# Mutating a minibinder against a Myxococcota DUF503 protein

The target was a DUF503 domain-containing protein from Myxococcota, possibly a single domain of it.

Target sequence: MIQRFCFVKLRDDEVATRGELAELLHAQLTSAGADAVIGLPADDSAARWDLSIVITAASLEAWNALAMLPAMTGVFDELAARSEVVKAWTFDAIR

Its site combined a helical face running from N64 to A80 with strand residues R4, C6 and V86 to A88. The binder was a 64-residue miniprotein.

Starting binder: SVEELIAELEELMQSGSPDAYEQFLEILKKHGLSEKQIEEIEEAMNNNMFSKKQILEAVREVAQ

Predicted complex (target, then binder):
Amino acid sequence: MIQRFCFVKLRDDEVATRGELAELLHAQLTSAGADAVIGLPADDSAARWDLSIVITAASLEAWNALAMLPAMTGVFDELAARSEVVKAWTFDAIR
Amino acid sequence: SVEELIAELEELMQSGSPDAYEQFLEILKKHGLSEKQIEEIEEAMNNNMFSKKQILEAVREVAQ
Repeated sequence: MIQRFCFVKLRDDEVATRGELAELLHAQLTSAGADAVIGLPADDSAARWDLSIVITAASLEAWNALAMLPAMTGVFDELAARSEVVKAWTFDAIR
Repeated sequence: SVEELIAELEELMQSGSPDAYEQFLEILKKHGLSEKQIEEIEEAMNNNMFSKKQILEAVREVAQ
């Protein structure tokens, strides 16, 4: 099982409505078939980022297949257009 | 050509194929990209969002 962590710094003009974007992303990612949890900064430790996205998949192969679907790449195109920085890492989940 | 490669990959990515990732790699190999070039493209995809726009731009940069 894998977890993919994405951290997003939005463009300045997108920050004020990041809560609405988080709800939209969750709906869109779920509709595309992703198991996703969206986060907003809870305290100063996270404050350099505007959003976190954690996607869980059964395997790296399952993630690669999901990630290449048009619904997924479309959501990521929209997110990238609103973002200044995105960083992502994929881990094996040990539990 | 790079333009032919990009057009083929874009068509694949729009297709919705369940094997799109594997076919993506095969198309890169078919167009003569080295293992190192393919690794660079995969790294760019994995270290960022799987945005179609960013993926195709990474291919364009590496293949030129």

Binder M13, Y21 and F24 initially gathered around target M68. The end of the binder's third helix bonded to the target's strands, and the following loop lay across the helical face, reaching target D77. All structures and binding effects described here were computed, not measured.

Each round mutated the current lead, the best binder so far, and was compared with it.

## Round 1: F to L at position 24, M to Y at position 49

Binder F24, in helix 2, rested on target M68, while loop residue M49 nestled among target F76, L79, A80 and V86. Predicted affinity fell sharply, and no reliable complex emerged. Tyrosine may have been too bulky and polar for this hydrophobic pocket, although losing the ring at 24 could also have mattered.

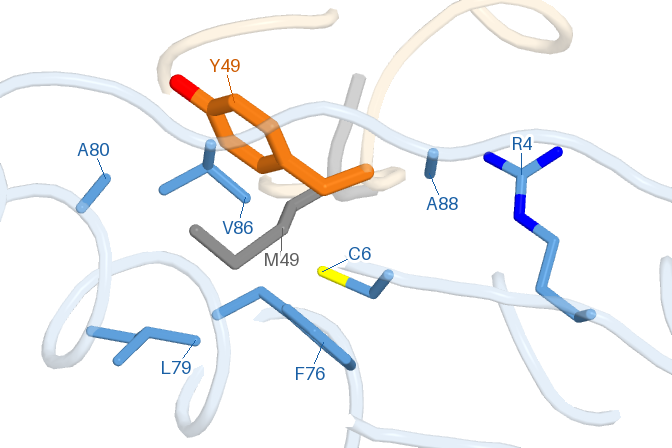
M to Y at position 49 near target F76, L79, A80 and V86, with the old side chain gray, the new one orange and target residues blue. Only one of the repeated predictions is pictured each time, with dashes for its possible hydrogen bonds; the discussion ignores those that don't recur across predictions.

## Round 2: F to V at positions 24 and 50

Both binder rings touched target M68, and F50, in the loop, also reached R4, W63, A67 and F76. The fall in predicted affinity was large, with the binder's placement uncertain. Two small valines probably left too much of this surface uncovered.

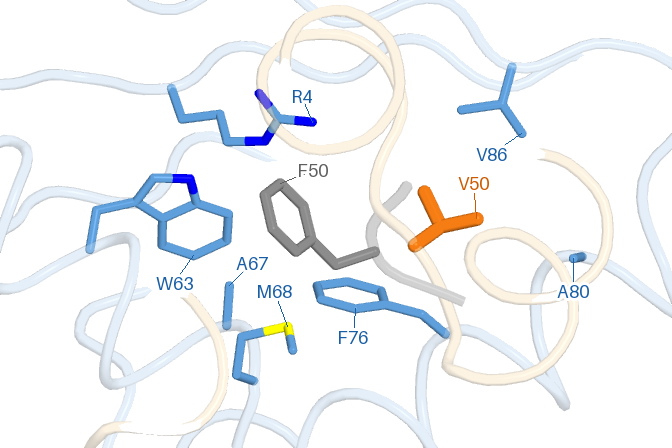
F to V at position 50, overlaid on the earlier pose, near target W63, A67, M68 and F76.

## Round 3: Q to E at position 14, N to S at position 47

In helix 1, binder Q14 grazed target P70; in helix 3, N47 paired its backbone with that of target A88. Predicted affinity rose greatly, making this variant the current lead. Both contacts persisted, while binder N48 gained target V86 and binder F50 lost target F76. These shifts did not explain the gain.

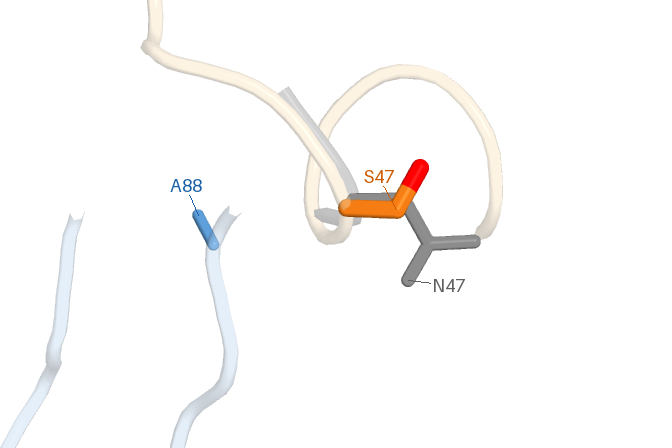
N to S at position 47 beside target A88.

## Round 4: M to F at position 13, Y to Q at 21, N to I at 48, Q to I at 54

Binder M13 and Y21 covered target M68, with Y21 also meeting N64. Binder N48 bonded to target R4 and touched V86, and Q54 skimmed target A80. Together the mutations brought a steep fall in predicted affinity and no dependable pose. Disturbing the cover over M68 was one plausible cause.

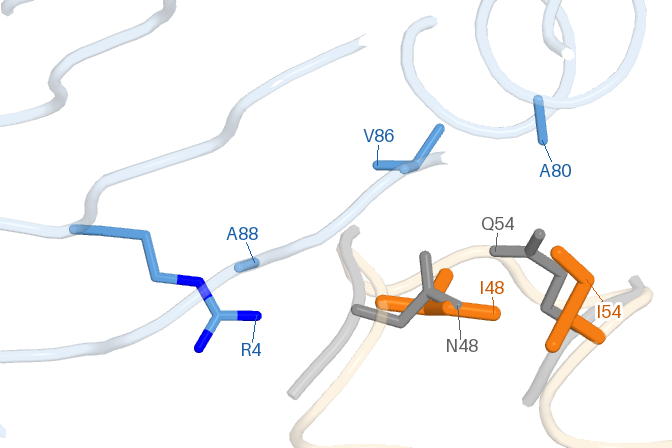
N to I at position 48 and Q to I at 54, near target R4, A80 and V86.

## Round 5: S to P at position 17, K to R at position 52

Binder loop residue S17 brushed target L69, and the backbone of K52, in helix 4, bonded to target D77. Predicted affinity fell substantially. R52 kept that bond, but P17 made no lasting contact and binder S51 lost its hydrogen bond to D77. Preserving the positive charge at 52 was evidently not enough.

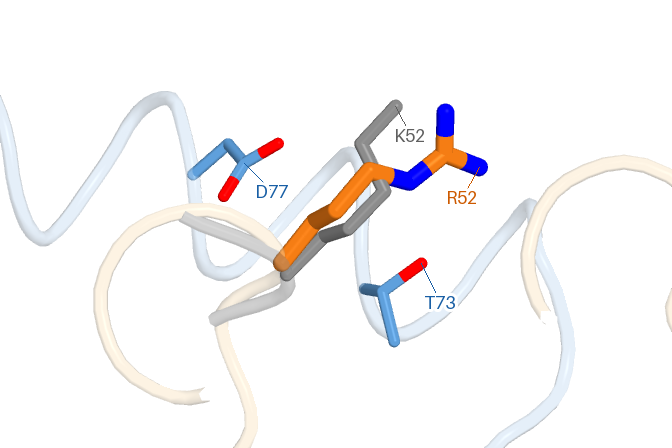
K to R at position 52 near target T73 and D77.

## Round 6: M to H at position 13, M to L at position 45

Binder M13 lay against target M68, and M45, in helix 3, lightly touched target R4 and M68. A large fall in predicted affinity followed. H13 instead met target P70 and hydrogen-bonded to T73, while L45 only grazed R4. Binder I55 reached M68, but S51 lost its D77 bond. The new polar contact may have been a poor trade for methionine's hydrophobic cover.

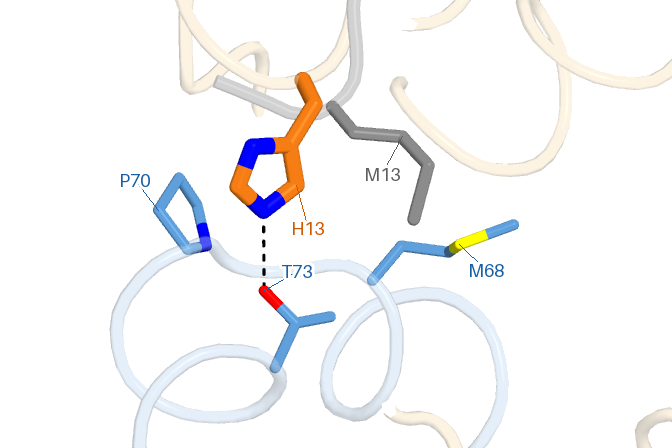
M to H at position 13 near target M68, P70 and T73.

## Round 7: S to K at position 47, K to E at position 52

Binder S47 and K52 made backbone bonds to target A88 and D77, respectively. Predicted affinity fell far below the current lead's. Both bonds survived, and binder F50 regained target F76 as N48 lost V86. However, E52 put a negative charge beside D77, suggesting repulsion, though K47 may have contributed.

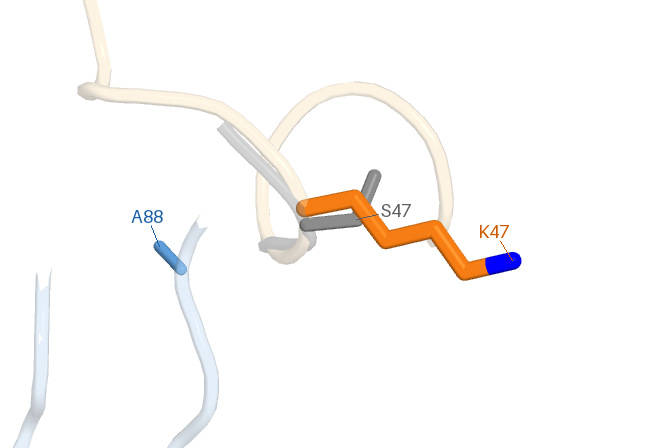
S to K at position 47 beside target A88.

## Round 8: S to D at position 47, S to T at position 51

Binder S47 paired with target A88, while loop residue S51 touched target F76 and hydrogen-bonded to D77. This pair made predicted affinity fall steeply. D47 bonded to target W89 instead, and T51 touched F76 and D77 without the hydrogen bond. Binder K53 also lost its D77 bond. New bonds from binder N46 to target W63 and N64 apparently could not replace these anchors.

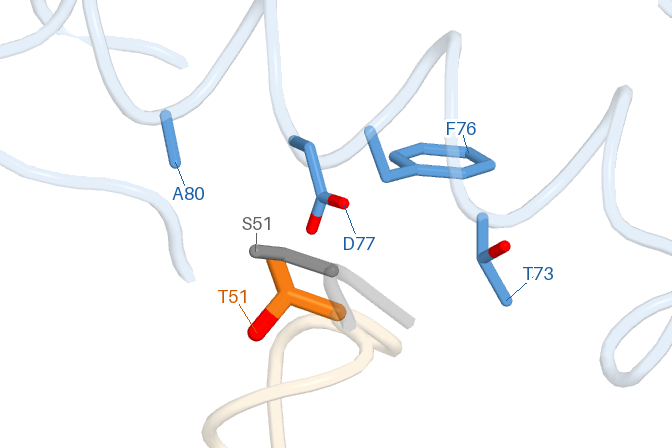
S to T at position 51 near target F76 and D77.

## Round 9: Y to T at position 21, M to Y at position 45

Binder Y21 spanned target N64 and M68, whereas M45 sat at the fringe of target R4 and M68. Predicted affinity fell heavily, and the complex could not be modelled reliably. Threonine perhaps lacked the reach of the ring it replaced, or the new tyrosine crowded the interface.

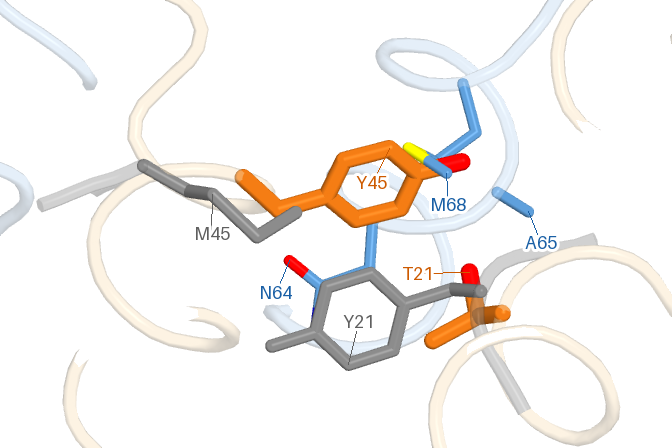
Y to T at position 21 and M to Y at 45, overlaid on the earlier pose, near target N64, A65 and M68.

## Round 10: M to I at position 49, Q to L at position 54

Binder M49 filled the pocket formed by target F76, L79, A80 and V86, and Q54, in helix 4, just reached A80. Predicted affinity rose, and the variant became the current lead. I49 kept the pocket contacts and added target C6, while L54 settled against A80. Binder N48 lost target V86, and F50 lost W63. Leucine plausibly suited the nonpolar A80 better than glutamine had, but the mutations were not separated here.

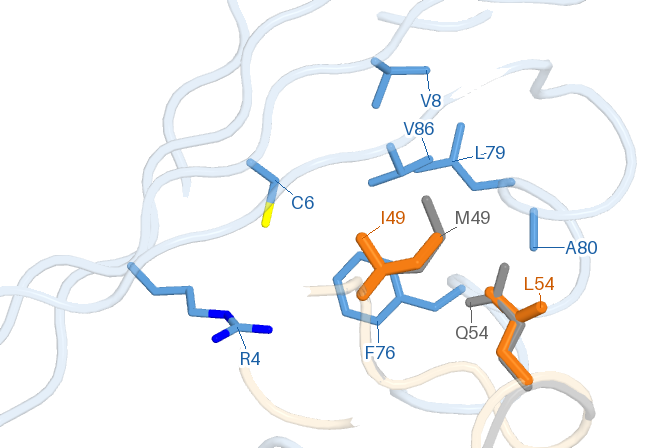
M to I at position 49 and Q to L at 54, near target C6, F76, L79, A80 and V86.

## Round 11: E to L at position 14, E to W at 22, N to Q at 46, I to T at 49

Binder E14 grazed target P70, E22 lay near the like-charged target E61, N46 made a backbone bond to target R4, and I49 occupied the pocket. There was a large fall in predicted affinity. L14 and Q46 kept their predecessors' contacts and W22 found no stable partner, but T49 retained only F76 and V86. Binder S47 and N48 lost their strand bonds. Threonine was probably too small and polar for the pocket.

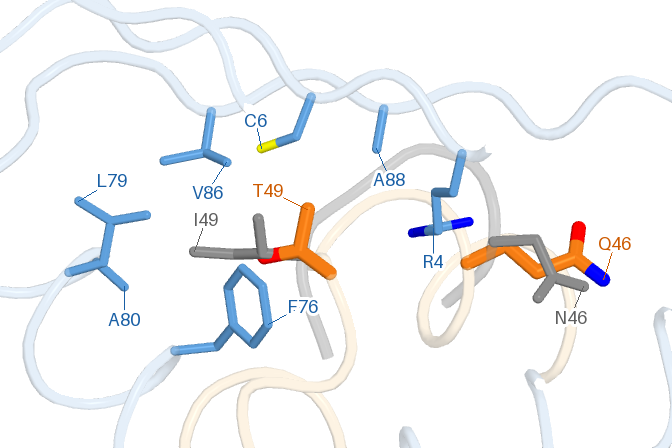
I to T at position 49 and N to Q at 46, near target R4, F76 and V86.

## Round 12: P to L at position 18, A to F at 20, N to H at 48, S to Q at 51

Binder P18 skimmed target A65, A20 touched M68, N48 bonded to R4, and S51 bonded to D77. Predicted affinity fell a long way. L18 brushed target L69, F20 and H48 kept the earlier contacts, and Q51 left D77 for A80. Binder M13 also lost target M68, and S47 lost A88. The larger side chains may have pushed the binder off its anchors.

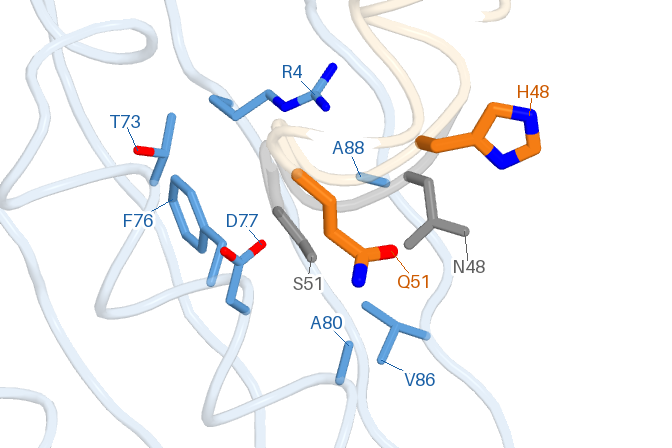
S to Q at position 51 and N to H at 48, near target R4, D77 and A80.

## Round 13: F to I at position 50, L to I at position 54

Binder F50 lay across target A67 and M68, and L54 against A80. Although both replacements were hydrophobic, predicted affinity fell sharply. I54 still met A80, but I50 reached only A67, suggesting that the ring's span to M68 mattered.

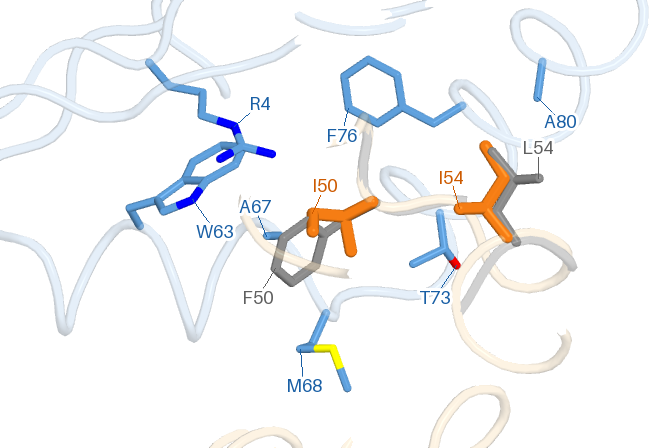
F to I at position 50 and L to I at 54, near target A67, M68 and A80.

## Round 14: E to D at position 14, F to I at position 24

Binder E14 was marginally in touch with target P70, and F24 leaned on M68. Predicted affinity fell. Both contacts remained, and binder F50 and I55 gained target F76 and M68, respectively, so the contacts offered no explanation. Aspartate and isoleucine may have suited the binder's own helices less well.

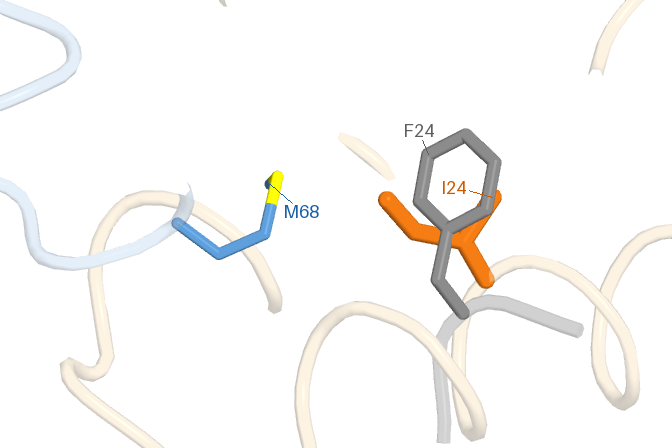
F to I at position 24 beside target M68.

## Round 15: A to V at position 20, I to T at 49, F to L at 50, L to Y at 54

Binder A20 and F50 touched target M68, with F50 also on A67; I49 sat in the pocket and L54 on target A80. The combination caused a large fall in predicted affinity and left the binding mode unresolved. Shrinking both hydrophobic loop residues was a likely contributor.

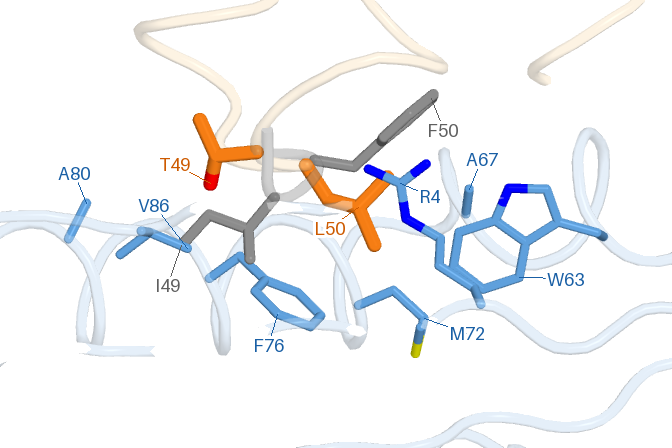
F to L at position 50 and I to T at 49, near target A67, F76, A80 and V86.

## Round 16: S to N at position 47, I to M at position 49

These mutations restored the starting residues where binder S47 paired with target A88 and I49 filled the pocket. Predicted affinity was essentially unchanged, and the current lead was retained. N47 kept the backbone bond, and M49 held the pocket except for target C6. Unless the reversions offset each other, the earlier gains probably owed more to binder E14 and L54.

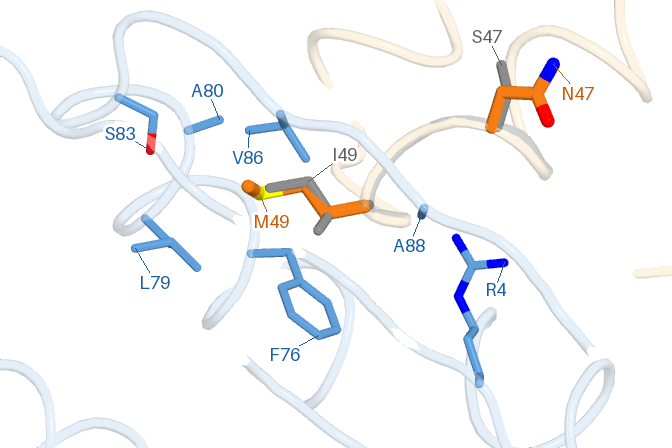
I to M at position 49 and S to N at 47, near target F76, L79, V86 and A88.

## Round 17: E to F at position 22, M to F at 45, N to P at 46, N to M at 48

Binder E22 was near target E61, M45 grazed target R4 and M68, and the backbones of N46 and N48 bonded to R4. Predicted affinity fell drastically, with no trustworthy placement. Proline may have distorted the end of helix 3 that faced R4, though the other mutations could share the blame.

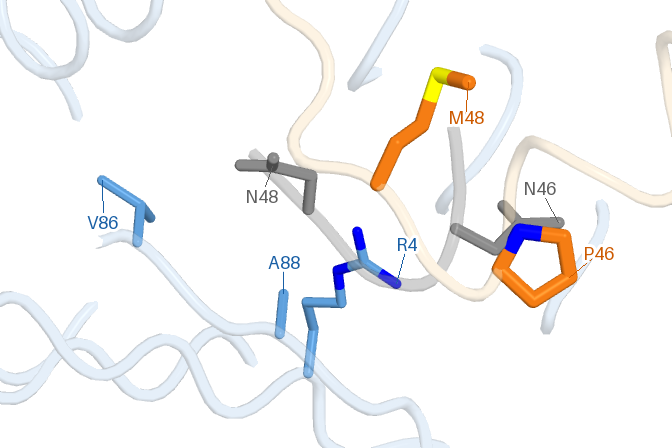
N to P at position 46 and N to M at 48, near target R4, V86 and A88.

## Round 18: S to N at position 17, E to V at 42, N to T at 48, A to K at 58

Binder S17, E42 and A58 had no persistent target contacts, while the N48 backbone bonded to target R4. Predicted affinity rose, and all four mutations were kept. T48 retained that bond and added one to the backbone of target V86, and binder M45 gained a backbone bond to R4, though I49 lost C6. N17 brushed target L69; V42 and K58 stayed clear. Firmer bonding to the strands was a plausible reason, but no mutation was tested alone.

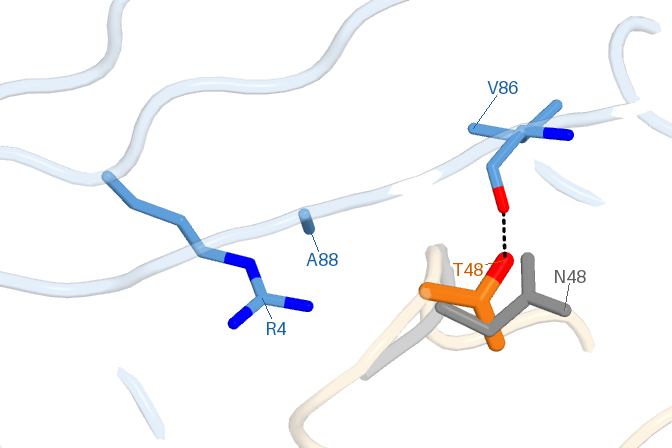
N to T at position 48 near target R4, V86 and A88.

## The final design

The best design combined the mutations of rounds 3, 10 and 18. Its predicted affinity was far above that of the starting binder, and its interface was modelled with confidence.

Final binder: SVEELIAELEELMESGNPDAYEQFLEILKKHGLSEKQIEEIVEAMNSTIFSKKLILEKVREVAQ

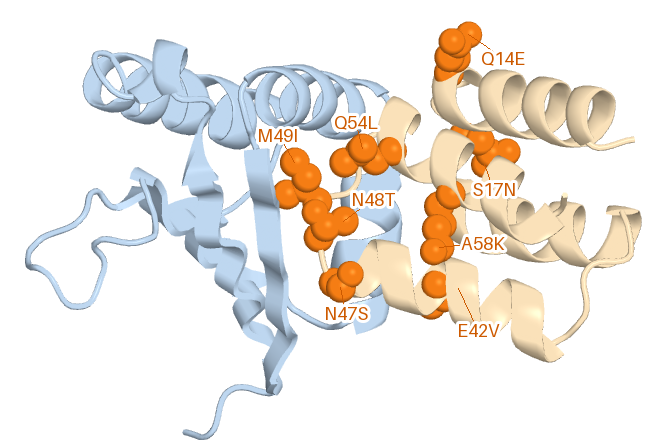
The final complex, with the target pale blue, the binder pale orange and side chains that differ from the start as orange spheres.

## What the predictions favored

On the target's helical face, the predictions favored hydrophobic cover for M68, supplied by binder M13 and the aromatic Y21, F24 and F50. The pocket of target F76, L79, A80 and V86 accepted isoleucine or methionine at binder position 49, with leucine at 54 beside A80.

The polar anchors relied largely on the binder's backbone: positions 45, 46 and 48 bonded to target R4, 47 to A88, and 52 and 53 to D77. Small hydroxyl side chains completed them, with T48 bonding to target V86 and S51 to D77. Serine or asparagine served at 47, and glutamate was retained at 14 for no clear structural reason.

Designs fared worse in the predictions when they lost the aromatic rings, put threonine or tyrosine at 49, enlarged S51, placed an acid beside target D77 or introduced proline at 17 or 46. Because mutations were always combined, these preferences remained inferences.